# Fitting a minibinder to a response regulator

A protein surface that mixes oily, polar and charged groups poses an awkward chemical problem. Covering the oily groups is usually favorable, but any polar neighbor that loses its water needs a new partner. Here that surface belonged to a response regulator transcription factor from Eubacteriales, possibly a single domain of it, and the binder was a helical miniprotein of 76 residues. All structures and outcomes were computed, and none was confirmed by experiment.

Target sequence: MLKQRIKAVLRRTNLVDNELFVYEDITIDFNKMDVKKNGITIKLTAKEYRLLELLVKNSGQVLTRRTIPEKLWDTDGNFVDENALNVNIRRLRKKIEDDSKNPKYIITVFSIGYTWGKTS

Starting binder: SREEIERRIRRLRNLLDIVKATIILATRKLISLMKSGSPSAEKKIIRIIREIRELSKARNKLAKMLLEAERELAAQ

This is the structural model for those sequences.
């Protein structure tokens, strides 16, 4: 009885988490793959969207430069060009940051990796 | 200025917390991989150990930067 209620709550929480994300002026609809900044739809390439989704869904932890390619290109990308990650981070910042040179959403952690938000 | 130093301290504390949480999660994953006994886990174990080491260096660097910022604030 209690296990079934716990499972039901987790299922509802997962549905909410899988459908919509809101953080400051960024809104992501995961079902439609639609991203809005300050209410305005932002056009992302498939790679940019996947990177954003990965960062947001792992908020509160550092995604290392080794982990990001593994999760994005797992079966085909065991050997991923490090420049491709840098380019996609830069392009994504250009589209979602107010000032890409002083990012507040996609935070660089030295040479280790990136994290989503919460440094302010 | 004092306000700039205080803002930097808050940023450093938040980032330090995130790095610490990441180390905890990576350590839990390492323990799970060690218990699995799978041949494929061996490569993953080596990778996660390396990541924990790099994260620990970042944690130590952030802690040092935070201490320095706190001393700078106290000197104001």
């Amino acid at each position: 009885m209690l296990k079934q209620r716990i499972k039901a709550v987790l299922r509802r929480t997962n549905l909410v988490d899988n459908e919509l994300f809101v953080y400051e002026d960024i809104t992501i609809d995961f079902n439609k793959m639609d991203v809005k900044k300050n209410g305005i739809t932002i056009k992302l390439t498939a790679k940019e969207y996947r990177l954003l989704e990965l960062l947001v869904k792992n908020s509160g932890q550092v995604l290392t430069r080794r982990t990001i390619p593994e999760k994005l290109w797992d079966t085909d990308g065991n050997f991923v060009d490090e420049n491709a990650l840098n380019v996609n981070i830069r392009r994504l910042r250009k589209k979602i940051e107010d000032d890409s040179k002083n990012p507040k959403y996609i935070i660089t952690v030295f040479s280790i990796g990136y994290t989503w938000g919460k440094t302010s | 200025s004092r306000e700039e130093i205080e803002r930097r301290i808050r940023r450093l504390r938040n980032l330090l917390d995130i790095v610490k949480a990441t180390i905890i999660l990576a350590t839990r994953k390492l323990i799970s991989l060690m218990k699995s006994g799978s041949p494929s886990a061996e490569k993953k174990i080596i990778r996660i150990i390396r990541e924990i080491r790099e994260l620990s260096k970042a944690r130590n660097k952030l802690a040092k930067m935070l201490l320095e910022a706190e001393r700078e604030l106290a000197a104001q």

In the starting model, the binder's first helix lay against the target's Gln61, Val62, Thr115 and Thr119. Its second helix ran past the target's Thr64, Arg66, Thr67 and Glu70 and on to Phe110. Each variant was built on the baseline, the best design up to that point, and compared with it.

## The two helices and their footing

Changing the binder's arginine 47 to tyrosine and glutamate 51 to glutamine decreased predicted affinity. Arg47 had formed a salt bridge with the target's Glu70, while Glu51 had hydrogen-bonded to the target's Thr64 and Thr67. Both replacements removed a charge, but the variant had no reliable pose to show which mattered.

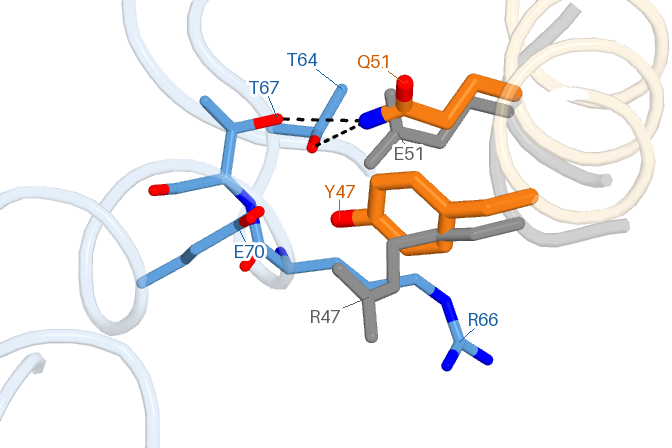
Arginine 47 to tyrosine and glutamate 51 to glutamine near the target's Thr64, Arg66, Thr67 and Glu70, with old side chains gray, new ones orange and target residues blue. Dashes in these pictures mark polar contacts in a single prediction; some don't hold up in repeat predictions, and the text doesn't count them.

Alanine 21 to serine with methionine 65 to tyrosine left predicted affinity about level, and the baseline stayed. Serine grazed the target's Gly60 as alanine had, and tyrosine took over methionine's packing against the target's Phe110. Elsewhere, the binder's Glu51 lost its hydrogen bond to Thr64, and its Ala58 lost contact with Phe110.

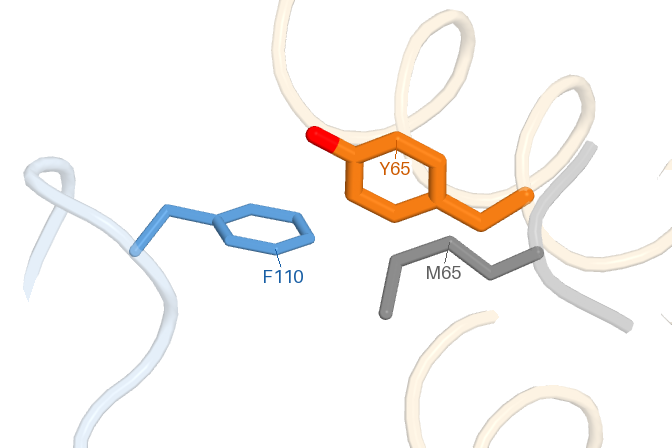
Methionine 65 to tyrosine beside the target's Phe110.

A variant with valine 19 to leucine and threonine 22 to leucine underperformed in silico. On the first helix, Val19 had only brushed the target's Val62 and Val109, whereas Thr22 had packed against the target's Gln61 and Val62 and hydrogen-bonded to the Val62 backbone. Leucine has no hydroxyl and adds bulk at both positions, either of which might explain the uncertain docking.

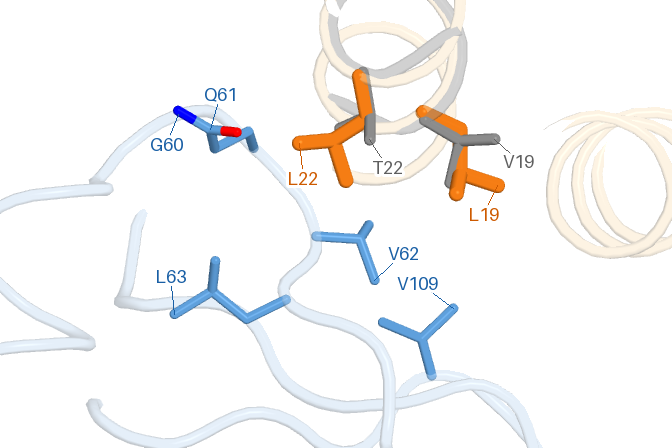
Threonine 22 and valine 19 to leucine, laid onto the earlier pose near the target's Gly60, Gln61, Val62, Leu63 and Val109.

## The second helix, from Phe110 to Arg66

Lysine 61 to methionine, alone, brought a large predicted loss. The binder's Lys61 had rested against the target's Phe110, and methionine might seem a natural partner for that ring, yet no convincing pose emerged. Lysine offers a hydrocarbon stem with a charged tip, so the charge may have mattered even without a salt bridge.

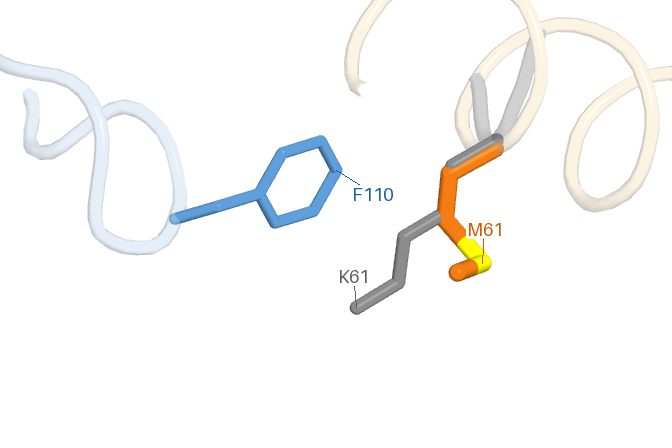
Lysine 61 to methionine, laid onto the earlier pose beside the target's Phe110.

Arginine 50 to glutamine and leucine 62 to asparagine together came out behind in the prediction. The binder's Arg50 had sat near the like charge of the target's Arg66, and its Leu62 had packed on Phe110. Losing an oily contact plausibly outweighed any relief from repulsion, though the variant's placement was too uncertain to tell.

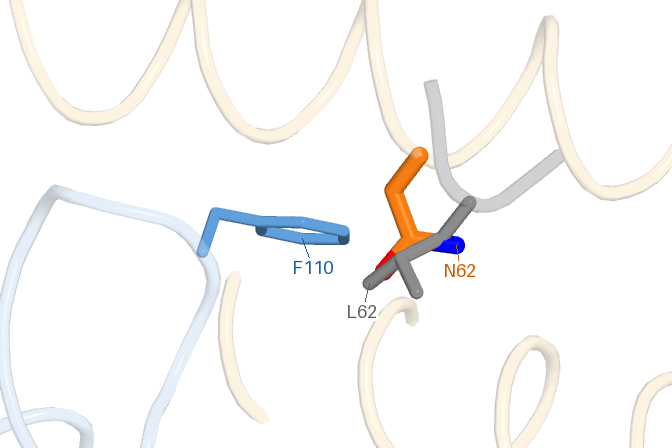
Leucine 62 to asparagine beside the target's Phe110.

With alanine 21 to serine and arginine 47 to asparagine, predicted affinity increased, and both changes entered the baseline. Ser21 still only skimmed the target's Gly60. Asn47 gave up the salt bridge to Glu70 and packed against the target's Arg66, while the binder's Thr22 stopped packing on Gln61. A small neutral amide may be an easier neighbor for Arg66 than another arginine, but neither change was tested alone.

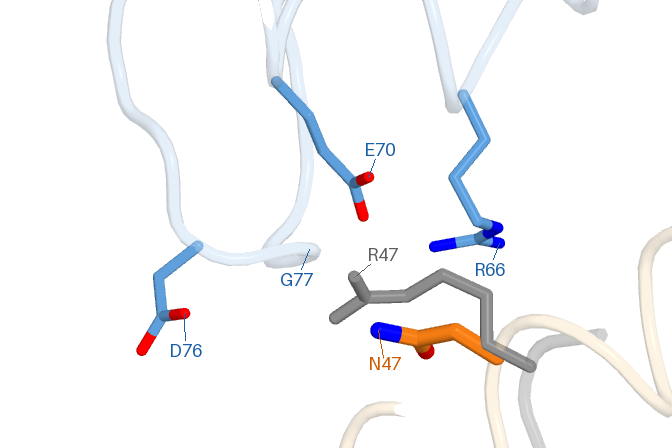
Arginine 47 to asparagine among the target's Arg66, Glu70, Asp76 and Gly77.

Glutamate 51 to leucine plus lysine 61 to alanine was expected to reduce affinity sharply. In the new baseline, Glu51 had packed on the target's Thr64 and Lys61 on its Phe110. Leucine offered a polar patch no hydrogen bonds, and alanine had little reach toward the ring. Either could have cost the variant its well-defined pose.

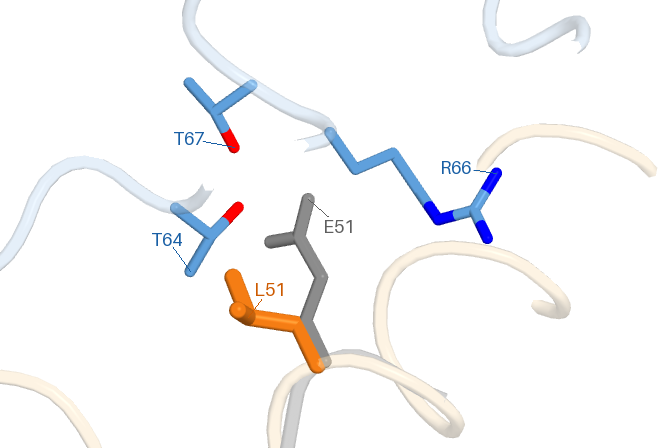
Glutamate 51 to leucine, laid onto the earlier pose near the target's Thr64, Arg66 and Thr67.

Lysine 61 to methionine, repeated on this baseline, decreased predicted affinity. Lysine's contact with the target's Phe110 again gave way to an unreliable pose. Seeing the same direction in a second background strengthened the inference that a long, oily side chain was not enough here.

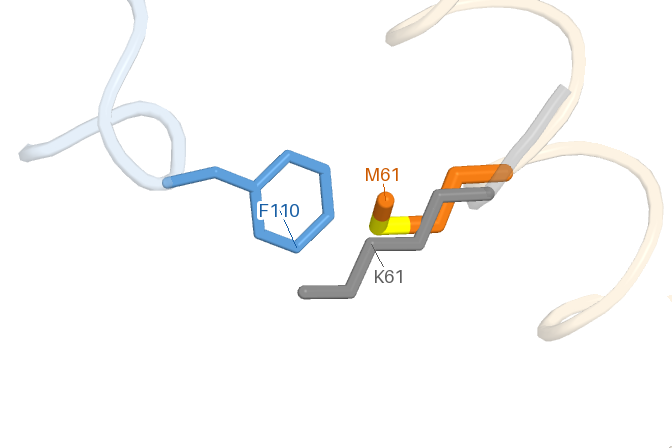
Lysine 61 to methionine next to the target's Phe110.

## The rim near Asn78 and the Gln61 loop

Lysine 43 to valine made no appreciable difference in silico and was not kept. Lys43, on the second helix, had hydrogen-bonded to the target's Asn78, while valine made no lasting contact. A flexible lysine at the rim can bond to water just as readily, which may be why this interaction seemed dispensable.

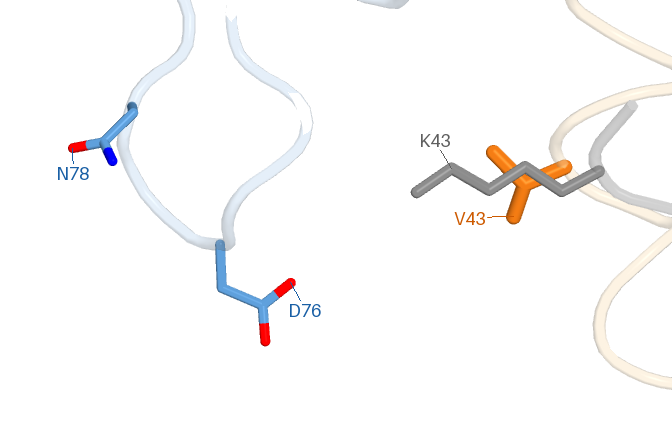
Lysine 43 to valine near the target's Asp76 and Asn78.

Predicted affinity fell steeply when isoleucine 18 was changed to threonine. Ile18, on the first helix, had packed against the target's Gln61 and Thr115, and the variant could not be placed with confidence. Threonine keeps isoleucine's branching but is shorter and more polar, suggesting that this spot needed hydrocarbon bulk, even between polar target residues.

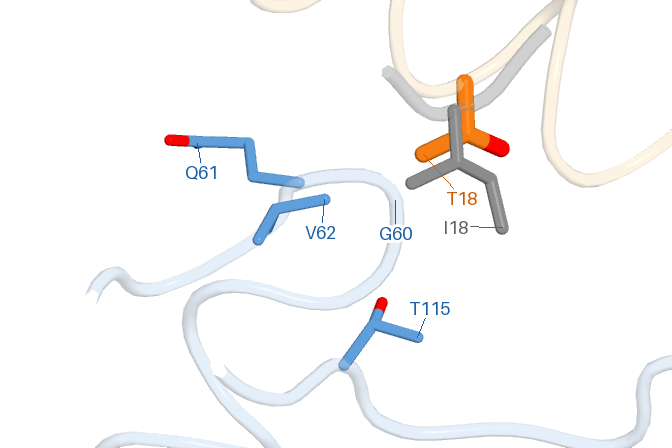
Isoleucine 18 to threonine, laid onto the earlier pose near the target's Gly60, Gln61, Val62 and Thr115.

## Around Arg66 and Thr64

A variant carrying glutamate 54 to aspartate and lysine 61 to arginine outperformed the baseline in silico and replaced it. Glu54 had hardly reached the target's Ile112, whereas Asp54 formed a salt bridge with the target's Arg66. Arg61 continued to pack on Phe110, retaining a positive charge in a flat group well suited to aromatic rings. The new salt bridge is an attractive explanation, but either change could have contributed.

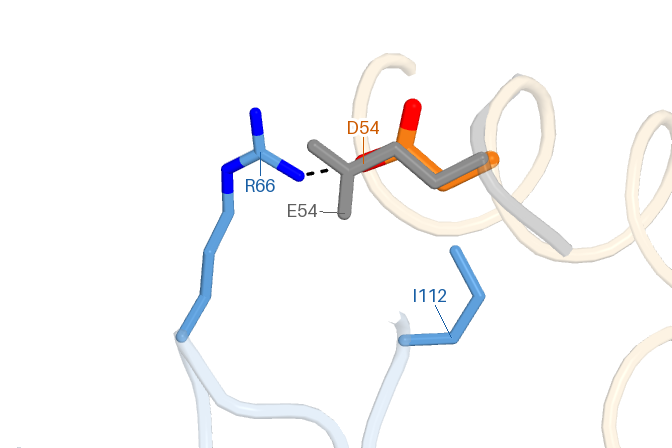
Glutamate 54 to aspartate near the target's Arg66 and Ile112.

Glutamate 51 to aspartate gave a predicted gain on its own and was carried forward. Glu51 had packed on the target's Thr64 and hydrogen-bonded to Thr67. Asp51 hydrogen-bonded to Thr64 instead, packed against it and Arg66, and formed a salt bridge with Arg66. Elsewhere, packing appeared between the binder's Ile18 and the target's Gly60, between Thr22 and the target's Gln61, and between Asn47 and Arg66. With one methylene fewer, the acid apparently placed the same charge better and let the binder settle closer.

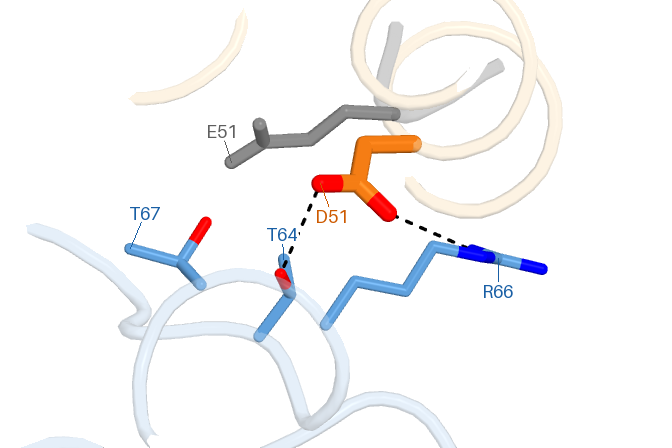
Glutamate 51 to aspartate among the target's Thr64, Arg66 and Thr67.

## The space by Val62 and Val109

Valine 19 to alanine came out behind in the prediction. The binder's Val19 had lightly touched the target's Val62 and Val109, but alanine reached only Val62, and the binder's Thr22 lost its packing on Gln61. Valine may have been supporting the fit of the first helix despite its faint contacts.

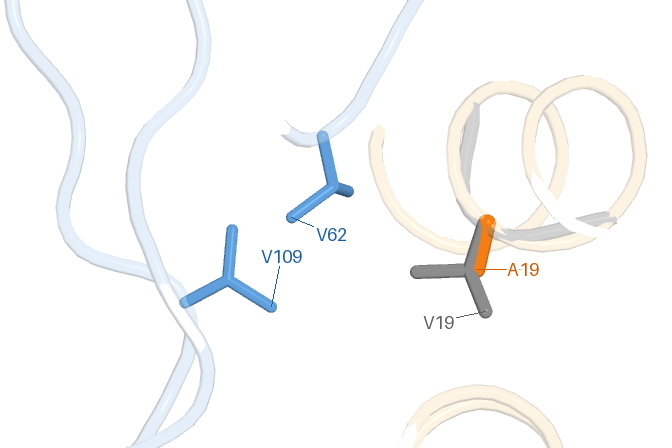
Valine 19 to alanine near the target's Val62 and Val109.

Changing valine 19 to tryptophan produced a large predicted loss. Valine's light contact with the target's Val62 and Val109 gave way to a model with no dependable pose, perhaps because the indole ring did not fit. Together with the alanine result and the paired leucine variant, this suggested a space of roughly valine's size.

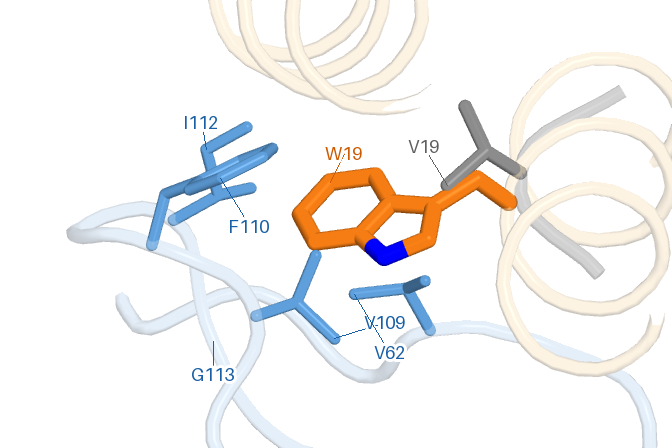
Valine 19 to tryptophan, laid onto the earlier pose near the target's Val62, Val109, Phe110, Ile112 and Gly113.

## Across the face, from Gln61 to Phe110

Leucine 25 to histidine combined with arginine 61 to methionine was expected to reduce affinity. Leu25 had packed on the target's Gln61, which histidine only grazed. The binder's Ser21 gained a hydrogen bond to that glutamine, while Thr22 lost its packing there. The binder's Met61 still lay against Phe110, so looser first-helix packing, the missing charge or both may have been responsible.

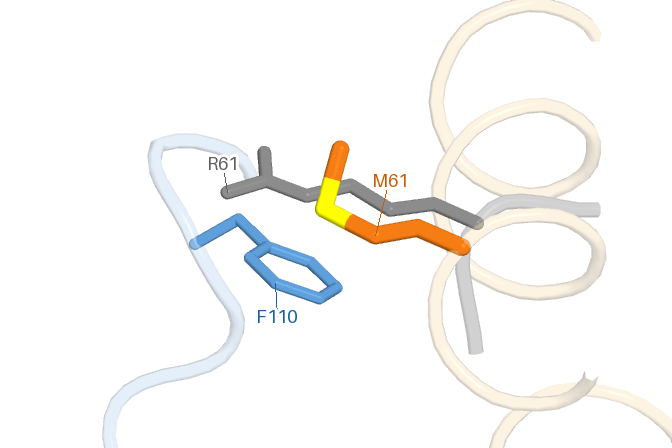
Arginine 61 to methionine beside the target's Phe110.

The pairing of asparagine 47 to aspartate with arginine 61 to isoleucine underperformed badly in silico. Asp47 packed on the target's Arg66 as asparagine had, without forming a salt bridge, and Ile61 kept contact with Phe110. The binder's Arg53 no longer sat close to Arg66, and its Met65 came off Phe110. These shifts do not readily explain so large a drop, although position 61 had again lost its charge.

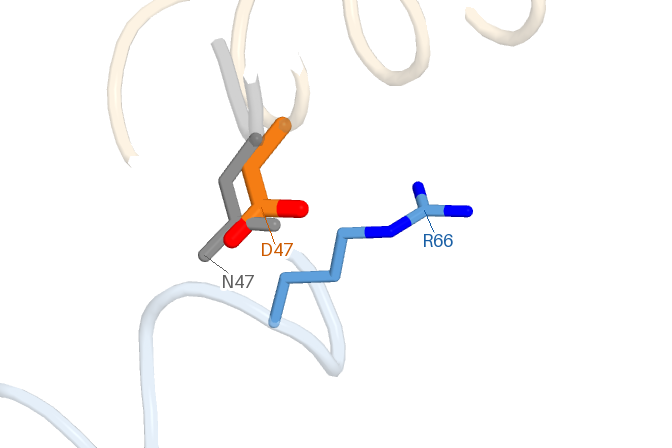
Asparagine 47 to aspartate next to the target's Arg66.

Aspartate 51 to alanine with aspartate 54 to tryptophan greatly decreased predicted affinity. Both acids had formed salt bridges with the target's Arg66, with Asp51 also hydrogen-bonding to Thr64 and Asp54 packing on Ile112. Stripping Arg66 of these partners while adding a bulky ring probably explains why no credible pose remained, though the two effects could not be separated.

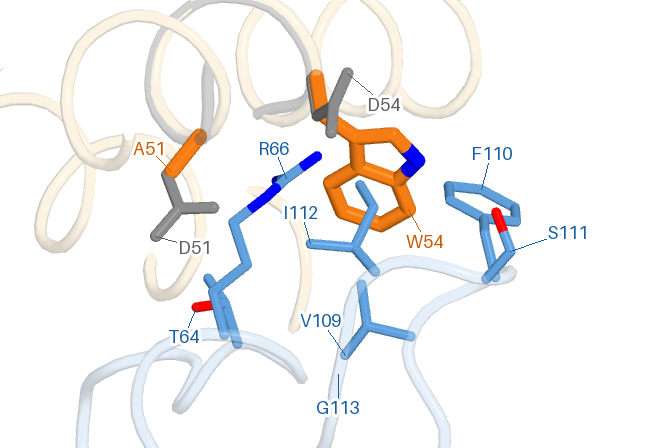
Aspartate 51 to alanine and aspartate 54 to tryptophan, laid onto the earlier pose near the target's Thr64, Arg66, Val109, Phe110, Ser111, Ile112 and Gly113.

## What this surface asks of a binder

The best design overall carried alanine 21 to serine, arginine 47 to asparagine, glutamate 51 to aspartate, glutamate 54 to aspartate and lysine 61 to arginine. It came out far ahead of the start in the prediction, with a confidently modelled interface.

Final binder: SREEIERRIRRLRNLLDIVKSTIILATRKLISLMKSGSPSAEKKIINIIRDIRDLSKARNRLAKMLLEAERELAAQ

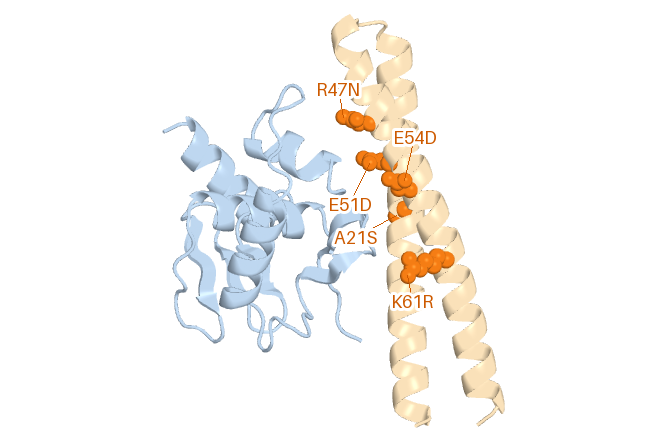
The final complex, with the target pale blue, the binder pale orange and side chains that differ from the start as orange spheres.

Around the target's Arg66 and Thr64, the predictions favor short polar side chains: aspartate at binder positions 51 and 54, with asparagine at 47. The evidence is firmest for Asp51, which was tested alone.

At the target's Phe110, they favor a long, positively charged residue at binder position 61, accompanied by the hydrophobic Ala58, Leu62 and Met65. Nearby, the binder's Leu55 covers the target's Val62 and Ile112.

Along the target's Gln61 loop, they favor the binder's Ile18 and Leu25 for packing, Thr22 for its hydrogen bond to the target backbone, and a valine-sized residue at 19. The cases for Thr22, Leu25 and Leu62 rest on paired changes, and the rim contact at position 43 appears optional.

The predictions argue against removing the acids that face Arg66, making binder position 18 small and polar, shrinking or greatly enlarging position 19, and placing an uncharged hydrophobic residue at position 61.